The surface this nanobody covered on its target, a DUF192 domain-containing protein from an Actinomycetota bacterium, was a largely hydrophobic patch of β-strands bordered by charged loops. The structures and outcomes described here were all computed from models of the interface, and none was measured.

Target sequence: MRVDHQVQPSVGVRASGRLRFSVTAPHCQGQLRLMVLDREGRVQHRMPLDPRGVRTPLQLTGFPRGEVFLVCAFCEDELVWSAPVLAG

Starting nanobody: QVQLQESGGGLVQAGGSLRLSCAASGGTFSSYNAAWFRQAPGKAREFAAGISGDGGSTDYEDSVKGRFTISRDNAKNTMYLQMNSLKPEDTAVYYCAASRIEGSFYRAIKRISRYWGKGTQVTVSS

The predicted pose of the binder on its target:
Amino acid sequence: MRVDHQVQPSVGVRASGRLRFSVTAPHCQGQLRLMVLDREGRVQHRMPLDPRGVRTPLQLTGFPRGEVFLVCAFCEDELVWSAPVLAG
Amino acid sequence: QVQLQESGGGLVQAGGSLRLSCAASGGTFSSYNAAWFRQAPGKAREFAAGISGDGGSTDYEDSVKGRFTISRDNAKNTMYLQMNSLKPEDTAVYYCAASRIEGSFYRAIKRISRYWGKGTQVTVSS
Repeated sequence: MRVDHQVQPSVGVRASGRLRFSVTAPHCQGQLRLMVLDREGRVQHRMPLDPRGVRTPLQLTGFPRGEVFLVCAFCEDELVWSAPVLAG
Repeated sequence: QVQLQESGGGLVQAGGSLRLSCAASGGTFSSYNAAWFRQAPGKAREFAAGISGDGGSTDYEDSVKGRFTISRDNAKNTMYLQMNSLKPEDTAVYYCAASRIEGSFYRAIKRISRYWGKGTQVTVSS
């Protein structure tokens, strides 16, 4: 199943790139959250992650093609998974 | 989990040099990207320099580029910051931080790491 999430780009720029990834984090006994960061450490997107969505392919839209973003998963406040993802 | 301890801070005259160390224990430091952050009085903690786990990639905040050099010795589980041509505006508490993140996202360590040293004071007099 494909899950599409739209992220608004910066003002005046239309970004058509997508981040495609699967979170492979270990079991979380609490709230699971995603955070997407750029290379400057600026947060581009936050979302809750349904535990049933772990290991399911995810797709976030609205990112500039050719740029790499850090996708992080937190269990409560603990980083449990991360990956660099190229927008394509 | 890794534990971090900074050392090497002190008082130095403008134009002088200091070398900070960040000793890591409780884990394999080479699997962590690491960075130095600094906090001047009344200001937010800001990125100074970062380095990849294998030491092959580095990045610097613009105001320290050319004057500061980050390095690491993974055999000693230690990261260093060589600070040359010090200026009064370099006065701050310097913190080391580390995270098991992939890629060259050193600035992101501030937002995502829970592993920080307690800091070492650097004071640069006029």

Numbering runs sequentially along each chain, without an antibody scheme. The starting binder reached the target through CDR3. Its Phe105 lay against the target's Asp38, Arg39, Val68, Phe69 and Leu70, while Ile101 touched Leu70 and Ile112 rested on Cys72 and Phe74. At the edges, binder Arg107 paired with the target's Glu40, and binder Arg114 and Tyr115 engaged Glu78. Each variant was built on and compared with the best design so far, the reference.

## Variant 1: E102Q/R114K

E102Q/R114K was favored by the calculation and became the reference. Binder Glu102 had rested on the target's Pro84, whereas the neutral glutamine lay against Ser82 and made a backbone hydrogen bond to it. Lys114 kept the salt bridge to the target's Glu78 but gave up arginine's contact with Asp77, and binder Ile112 slipped off Cys72. The new hydrogen bond may have helped, though the swaps were not tested separately.

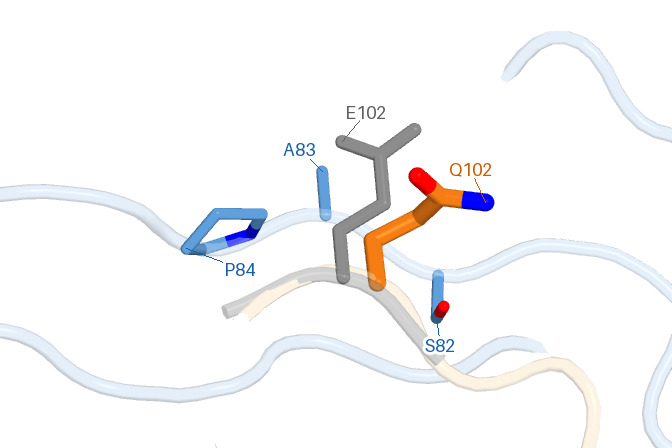
E102Q beside the target's Ser82, Ala83 and Pro84, with the old side chain in gray, the new one in orange and target residues in blue. Each close-up shows one of several predicted models, with close polar atoms joined by dashes; the text counts only contacts that most of the models share.

## Variant 2: S99N/I101L

S99N/I101L came out far behind in the prediction. Binder Asn99 only grazed the target's Leu79, as serine had, and Leu101 still met Leu70. Nearby, however, binder Gln102 lost its hold on Ser82, while Arg111 gained a hydrogen bond to the backbone of the target's Gly41. Moving the branch point from isoleucine to leucine, or enlarging residue 99, may have shifted the loop.

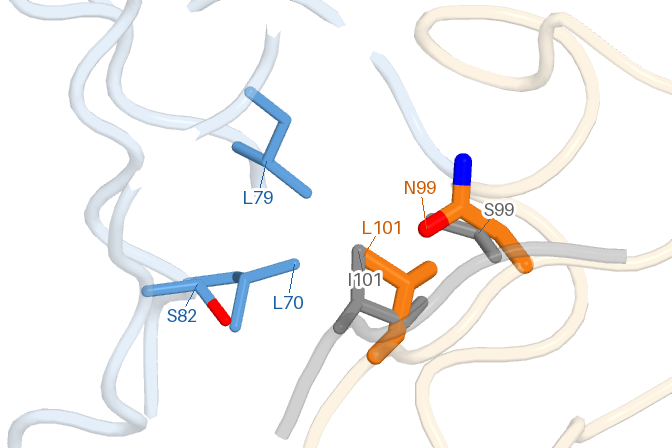
I101L and S99N with the target's Leu70, Leu79 and Ser82.

## Variant 3: S104D/R111K

S104D/R111K was predicted to strengthen binding, and both swaps were carried forward. Binder Ser104 had no stable partner, but aspartate formed a salt bridge with the target's Arg39. Lys111 lay on the target's Leu37 and Val43 as arginine had, without the close approach to the positively charged Arg46. Binder Ile112 also regained Cys72. Both an added attraction and a relieved repulsion could have contributed.

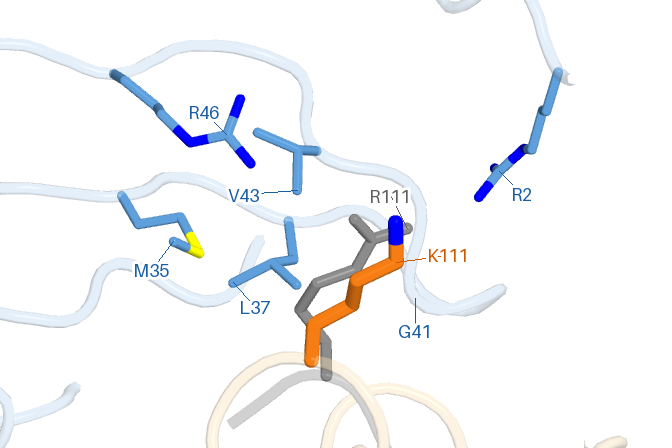
R111K among the target's Leu37, Val43 and Arg46.

## Variant 4: D104F/F105M

The calculation strongly disfavored D104F/F105M. Binder Phe104 could not pair with the target's Arg39 and found no other lasting contact. Met105 reached the same target residues as phenylalanine, from the Asp38 loop to Leu70, but a flexible chain probably filled that site less well than a flat ring.

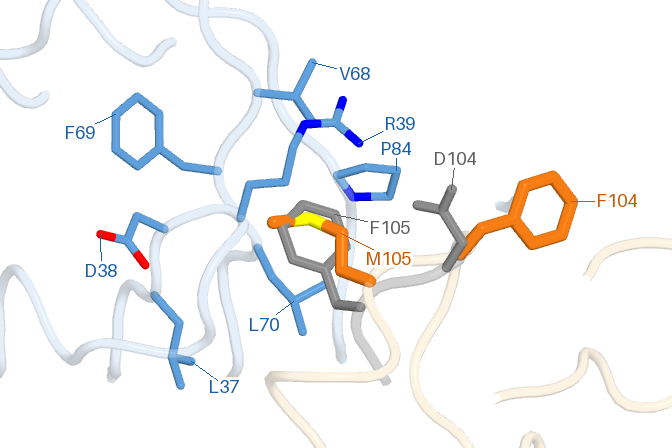
F105M and D104F against the target's Asp38, Arg39, Val68, Phe69 and Leu70.

## Variant 5: S99T/D104E

With S99T/D104E, the design came out behind in the prediction. Binder Thr99 remained at the fringe of the target's Leu79. Glu104 kept the negative charge but only brushed the target's Arg39, suggesting that the extra methylene placed the carboxylate poorly for a salt bridge. Binder Gln102 also left Ser82 for Pro84, losing its hydrogen bond.

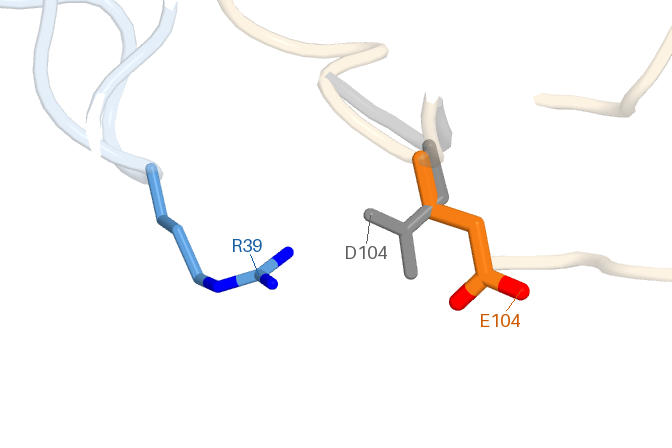
D104E next to the target's Arg39.

## Variant 6: D104Y/I112Y

D104Y/I112Y fell far behind in the prediction, and the binder could not be placed with confidence. In the reference, binder Asp104 paired with the target's Arg39, and Ile112 sat on Leu37, Cys72 and Phe74. Losing the charge and pushing a large phenol into that hydrophobic patch were both plausible causes, but the uncertain model could not show which mattered.

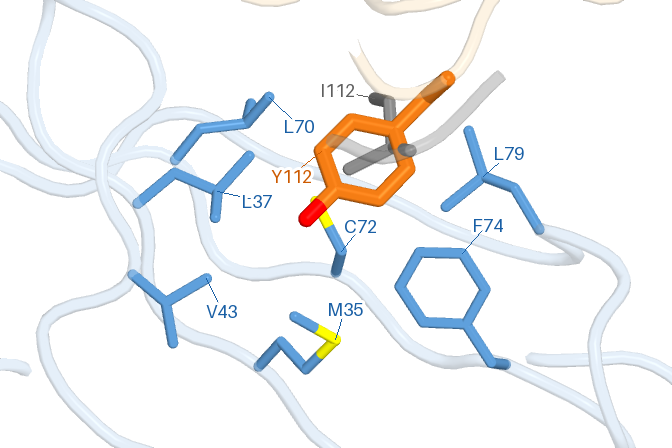
I112Y with the target's Leu37, Cys72 and Phe74.

## Variant 7: F105L/R107P

F105L/R107P was heavily disfavored by the calculation and gave no reliable binding geometry. Leucine removed the binder's ring from the site around the target's Val68 and Leu70. Proline removed the charge that had paired with the target's Glu40, and it would also be expected to restrict the CDR3 backbone.

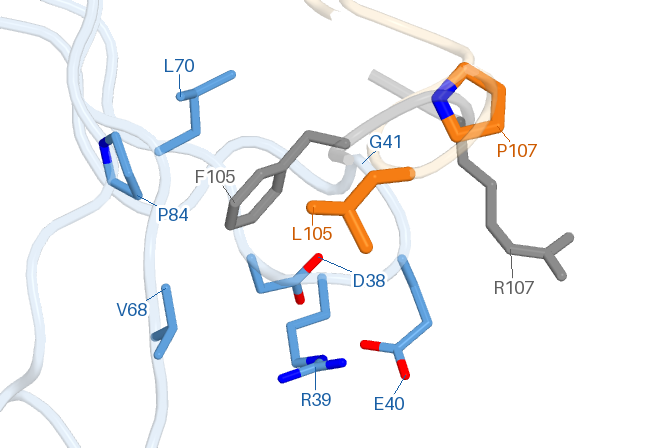
F105L and R107P near the target's Arg39, Glu40, Val68 and Leu70.

## Variant 8: R107N/Y115L

R107N/Y115L was predicted to weaken binding greatly, again with no dependable placement. Binder Arg107 had formed a salt bridge with the target's Glu40, and Tyr115 a hydrogen bond with Glu78. Asparagine is short and neutral, and leucine has no polar side-chain group, so the variant probably lost a hold on each side of the hydrophobic patch.

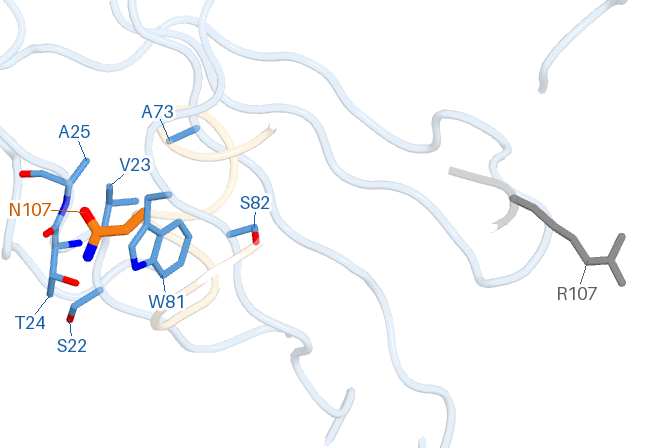
R107N, with the variant laid onto the earlier design's pose, near the target's Ser22 to Ala25, Trp81 and Ser82.

## Variant 9: S99A/I112V

S99A/I112V came out ahead in the prediction and took over as the reference. Binder Ala99 gave up serine's marginal contact with the target's Leu79. Val112 stayed on the target's Leu37 and Phe74 but no longer reached Cys72. The contacts did not explain the gain, although smaller side chains may have let the loop settle more comfortably.

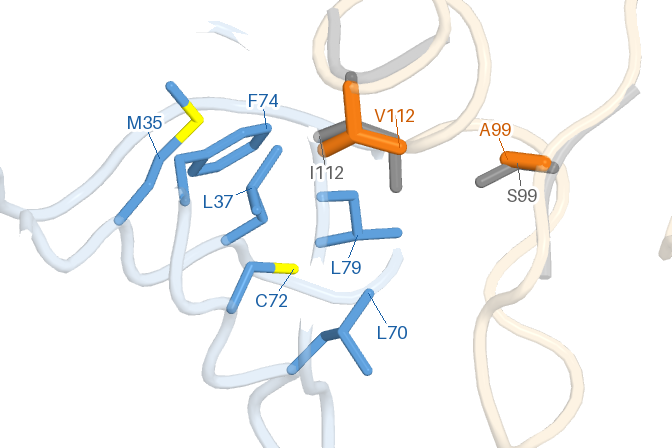
I112V and S99A with the target's Leu37, Cys72, Phe74 and Leu79.

## Variant 10: I101R/F105M

For I101R/F105M, the calculation predicted much weaker binding. Binder Arg101 abandoned the target's Leu70 and made a backbone hydrogen bond to Ser82, while Gln102 lost its own. Met105 again kept phenylalanine's neighbors. Binder Ala108 and Val112 both came off the target's Leu37, with Val112 picking up Leu79. A charged residue at 101 seemed a poor match for this nonpolar surface, though the missing ring could also have been responsible.

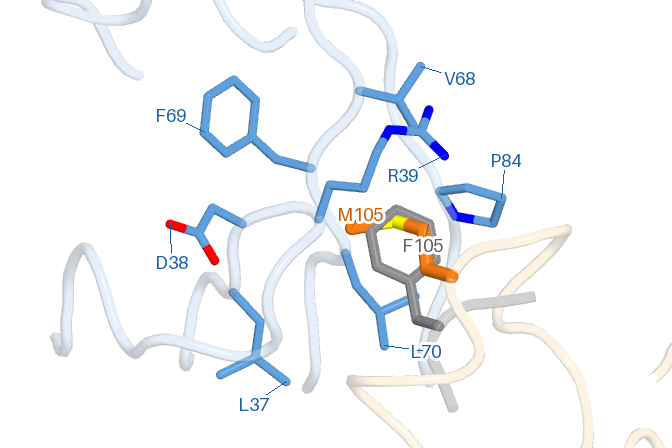
F105M against the target's Asp38, Arg39, Val68, Phe69 and Leu70.

## Variant 11: D54S/Y106F

D54S/Y106F left the prediction essentially unchanged, so the reference stood. Neither binder residue 54, in CDR2, nor 106, in CDR3, held a steady contact with the target before or after. The lost charge and hydroxyl apparently had little to do at the interface.

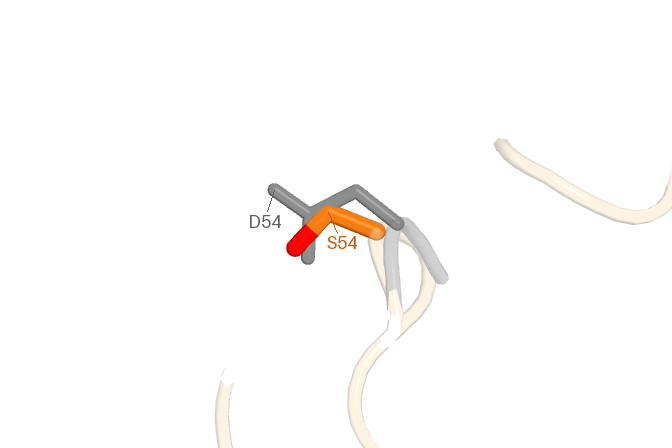
D54S, with no target residue close enough to be drawn.

## Variant 12: N33H/Y106F

N33H/Y106F came out about level in the prediction and was not kept. Binder residue 33, in CDR1, made no lasting target contact as asparagine or histidine, and nor did Phe106. The salt bridge between binder Asp104 and the target's Arg39 disappeared, however, suggesting that this pair was not decisive on its own.

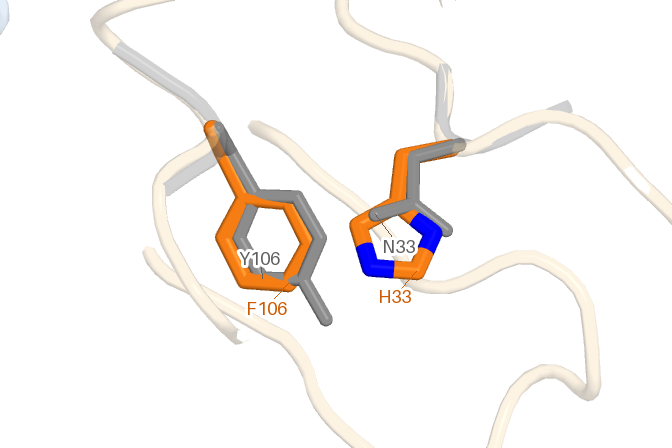
N33H and Y106F, with no target residue near enough to show.

## Variant 13: D54S/K110E

The calculation was largely indifferent to D54S/K110E, and the reference stayed. Binder Ser54 again had no target partner, and residue 110 had none with either charge. Even within CDR3, a charge reversal seemed tolerable where the side chain did not engage the target.

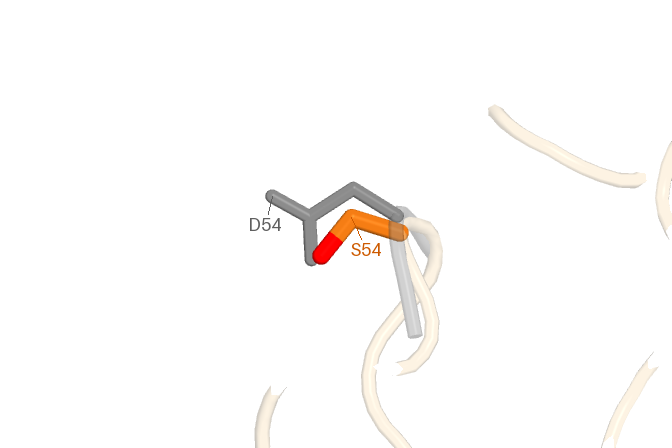
D54S, with no target residue within drawing range.

## Variant 14: D104W/Y115P

D104W/Y115P was strongly disfavored by the calculation. Binder Trp104 lost the salt bridge to the target's Arg39, Pro115 lost the hydrogen bond to Glu78, and neither found a replacement. Binder Val112 also left the target's Leu37, perhaps because proline distorted the end of the loop. As with phenylalanine, an aromatic ring at 104 gained no steady packing.

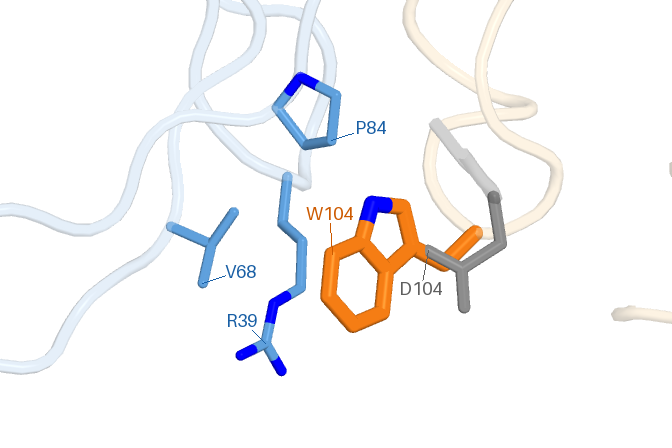
D104W near the target's Arg39, Val68 and Pro84.

## Variant 15: I101P/Y115R

The prediction put I101P/Y115R far behind. Binder Pro101 lost the target's Leu70, and Arg115 did not engage Glu78 despite its complementary charge. Binder Gln102 moved onto Leu70 and lost its hydrogen bond to Ser82, while Ala108 and Val112 left Leu37 and Val112 met Leu79. Changes this widespread suggested that the loop as a whole sat differently.

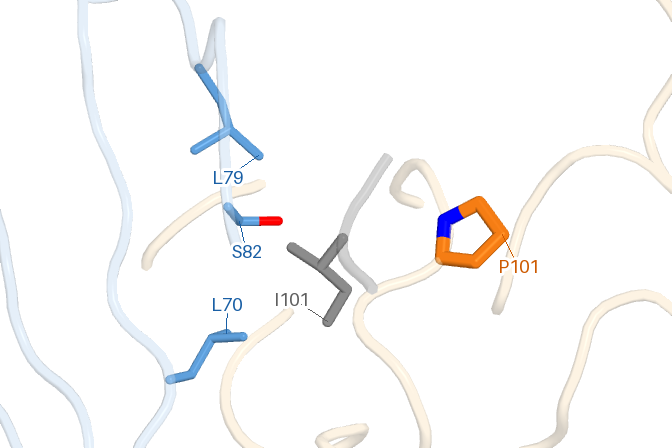
I101P with the target's Leu70, Leu79 and Ser82.

## Variant 16: F105I/R107T

F105I/R107T was predicted to weaken binding sharply, and the binder adopted a different pose. Its Ile105 left the Val68 and Leu70 site for the target's Arg33, Met35, Phe74 and Asp77, making a hydrogen bond between its backbone and that of Asp77. Thr107 had no steady partner in place of the target's Glu40. The ring and the arginine together may have set the original orientation.

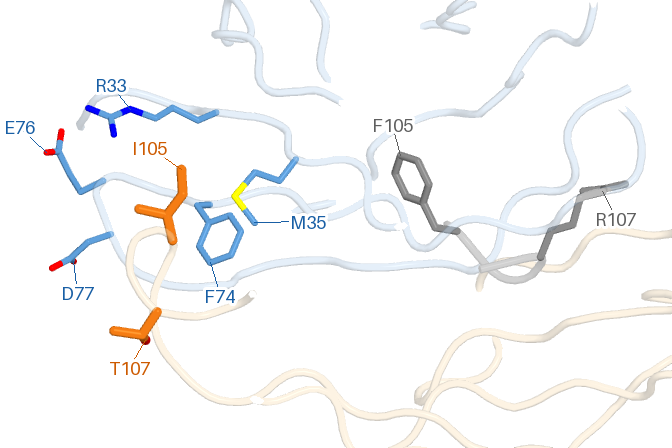
F105I and R107T, with the old binder laid onto the new pose, near the target's Arg33, Met35, Phe74 and Asp77.

## Variant 17: I101F/V112Y

I101F/V112Y was greatly disfavored by the calculation, which found no convincing placement for the binder. Rings replaced the compact side chains that had rested on the target's Leu70 and on Leu37 and Phe74. Crowding was a reasonable guess, since the other variant with Tyr112 had also lacked a reliable pose.

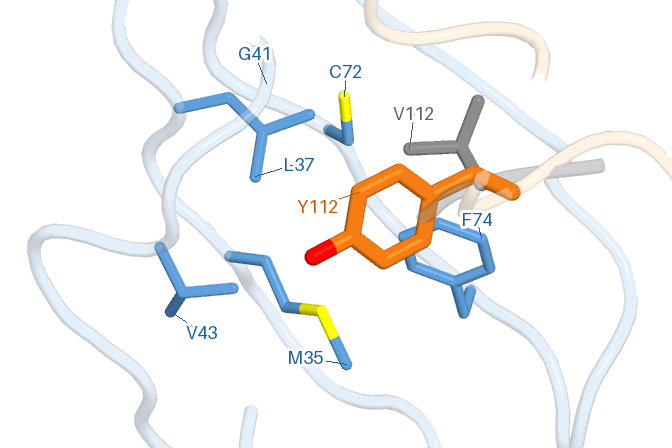
V112Y among the target's Met35, Leu37, Cys72 and Phe74.

## Variant 18: F105W/A108I

F105W/A108I came out far behind in the prediction. Binder Trp105 kept phenylalanine's contacts and extended to the target's Pro84, while Ile108 met Gly41 and Leu70 instead of alanine's partner, Leu37. Meanwhile binder Arg107 lost its salt bridge to Glu40, and Val112 came off Leu37. The added bulk probably displaced neighboring parts of the loop.

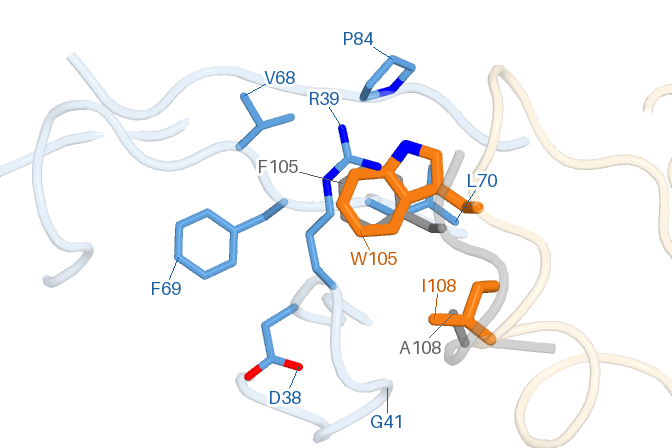
F105W and A108I with the target's Gly41, Val68, Leu70 and Pro84.

## The resulting design

The best design was variant 9, carrying S99A/E102Q/S104D/R111K/I112V/R114K. It came out far ahead of the start in the prediction, with a confidently modelled interface.

Final nanobody: QVQLQESGGGLVQAGGSLRLSCAASGGTFSSYNAAWFRQAPGKAREFAAGISGDGGSTDYEDSVKGRFTISRDNAKNTMYLQMNSLKPEDTAVYYCAAARIQGDFYRAIKKVSKYWGKGTQVTVSS

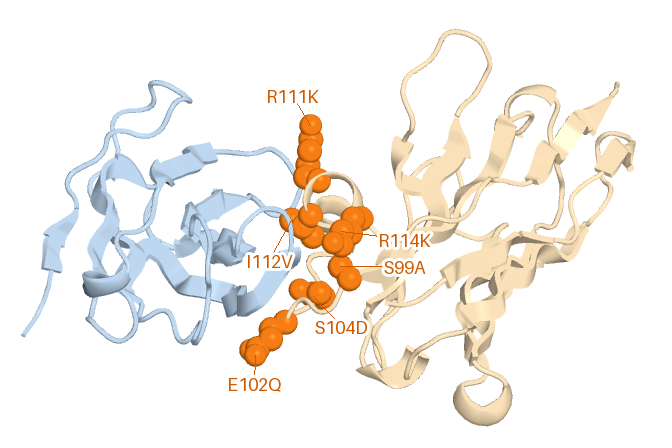
The whole final complex, with the target in pale blue, the binder in pale orange and side chains that differ from the start as orange spheres.

Because every variant combined swaps, the preferences at single positions remained inferences. At the center, the predictions favored a closely fitted hydrophobic CDR3: Phe105 between the target's Asp38–Arg39 loop and Val68–Leu70 strand, Ile101 on Leu70, a small Ala108 on Leu37, and a compact Val112 on Leu37 and Phe74, with alanine at 99.

Around the rim, they favored polar side chains of suitable charge and reach. Binder Asp104 faced the target's Arg39, Arg107 faced Glu40, Lys114 and Tyr115 shared Glu78, and Gln102 made its backbone hydrogen bond to Ser82. Lys111 covered the target's Leu37 and Val43 without crowding Arg46. The swaps tried at binder positions 33, 54, 106 and 110 made little predicted difference.

The calculation disfavored every variant that replaced Ile101, Phe105, Arg107 or Tyr115, put an aromatic ring at 104 or 112, or introduced proline into CDR3. For this surface, the predictions favored keeping Phe105 with compact aliphatic neighbors and matching the charges at the edge, while avoiding extra bulk in the middle.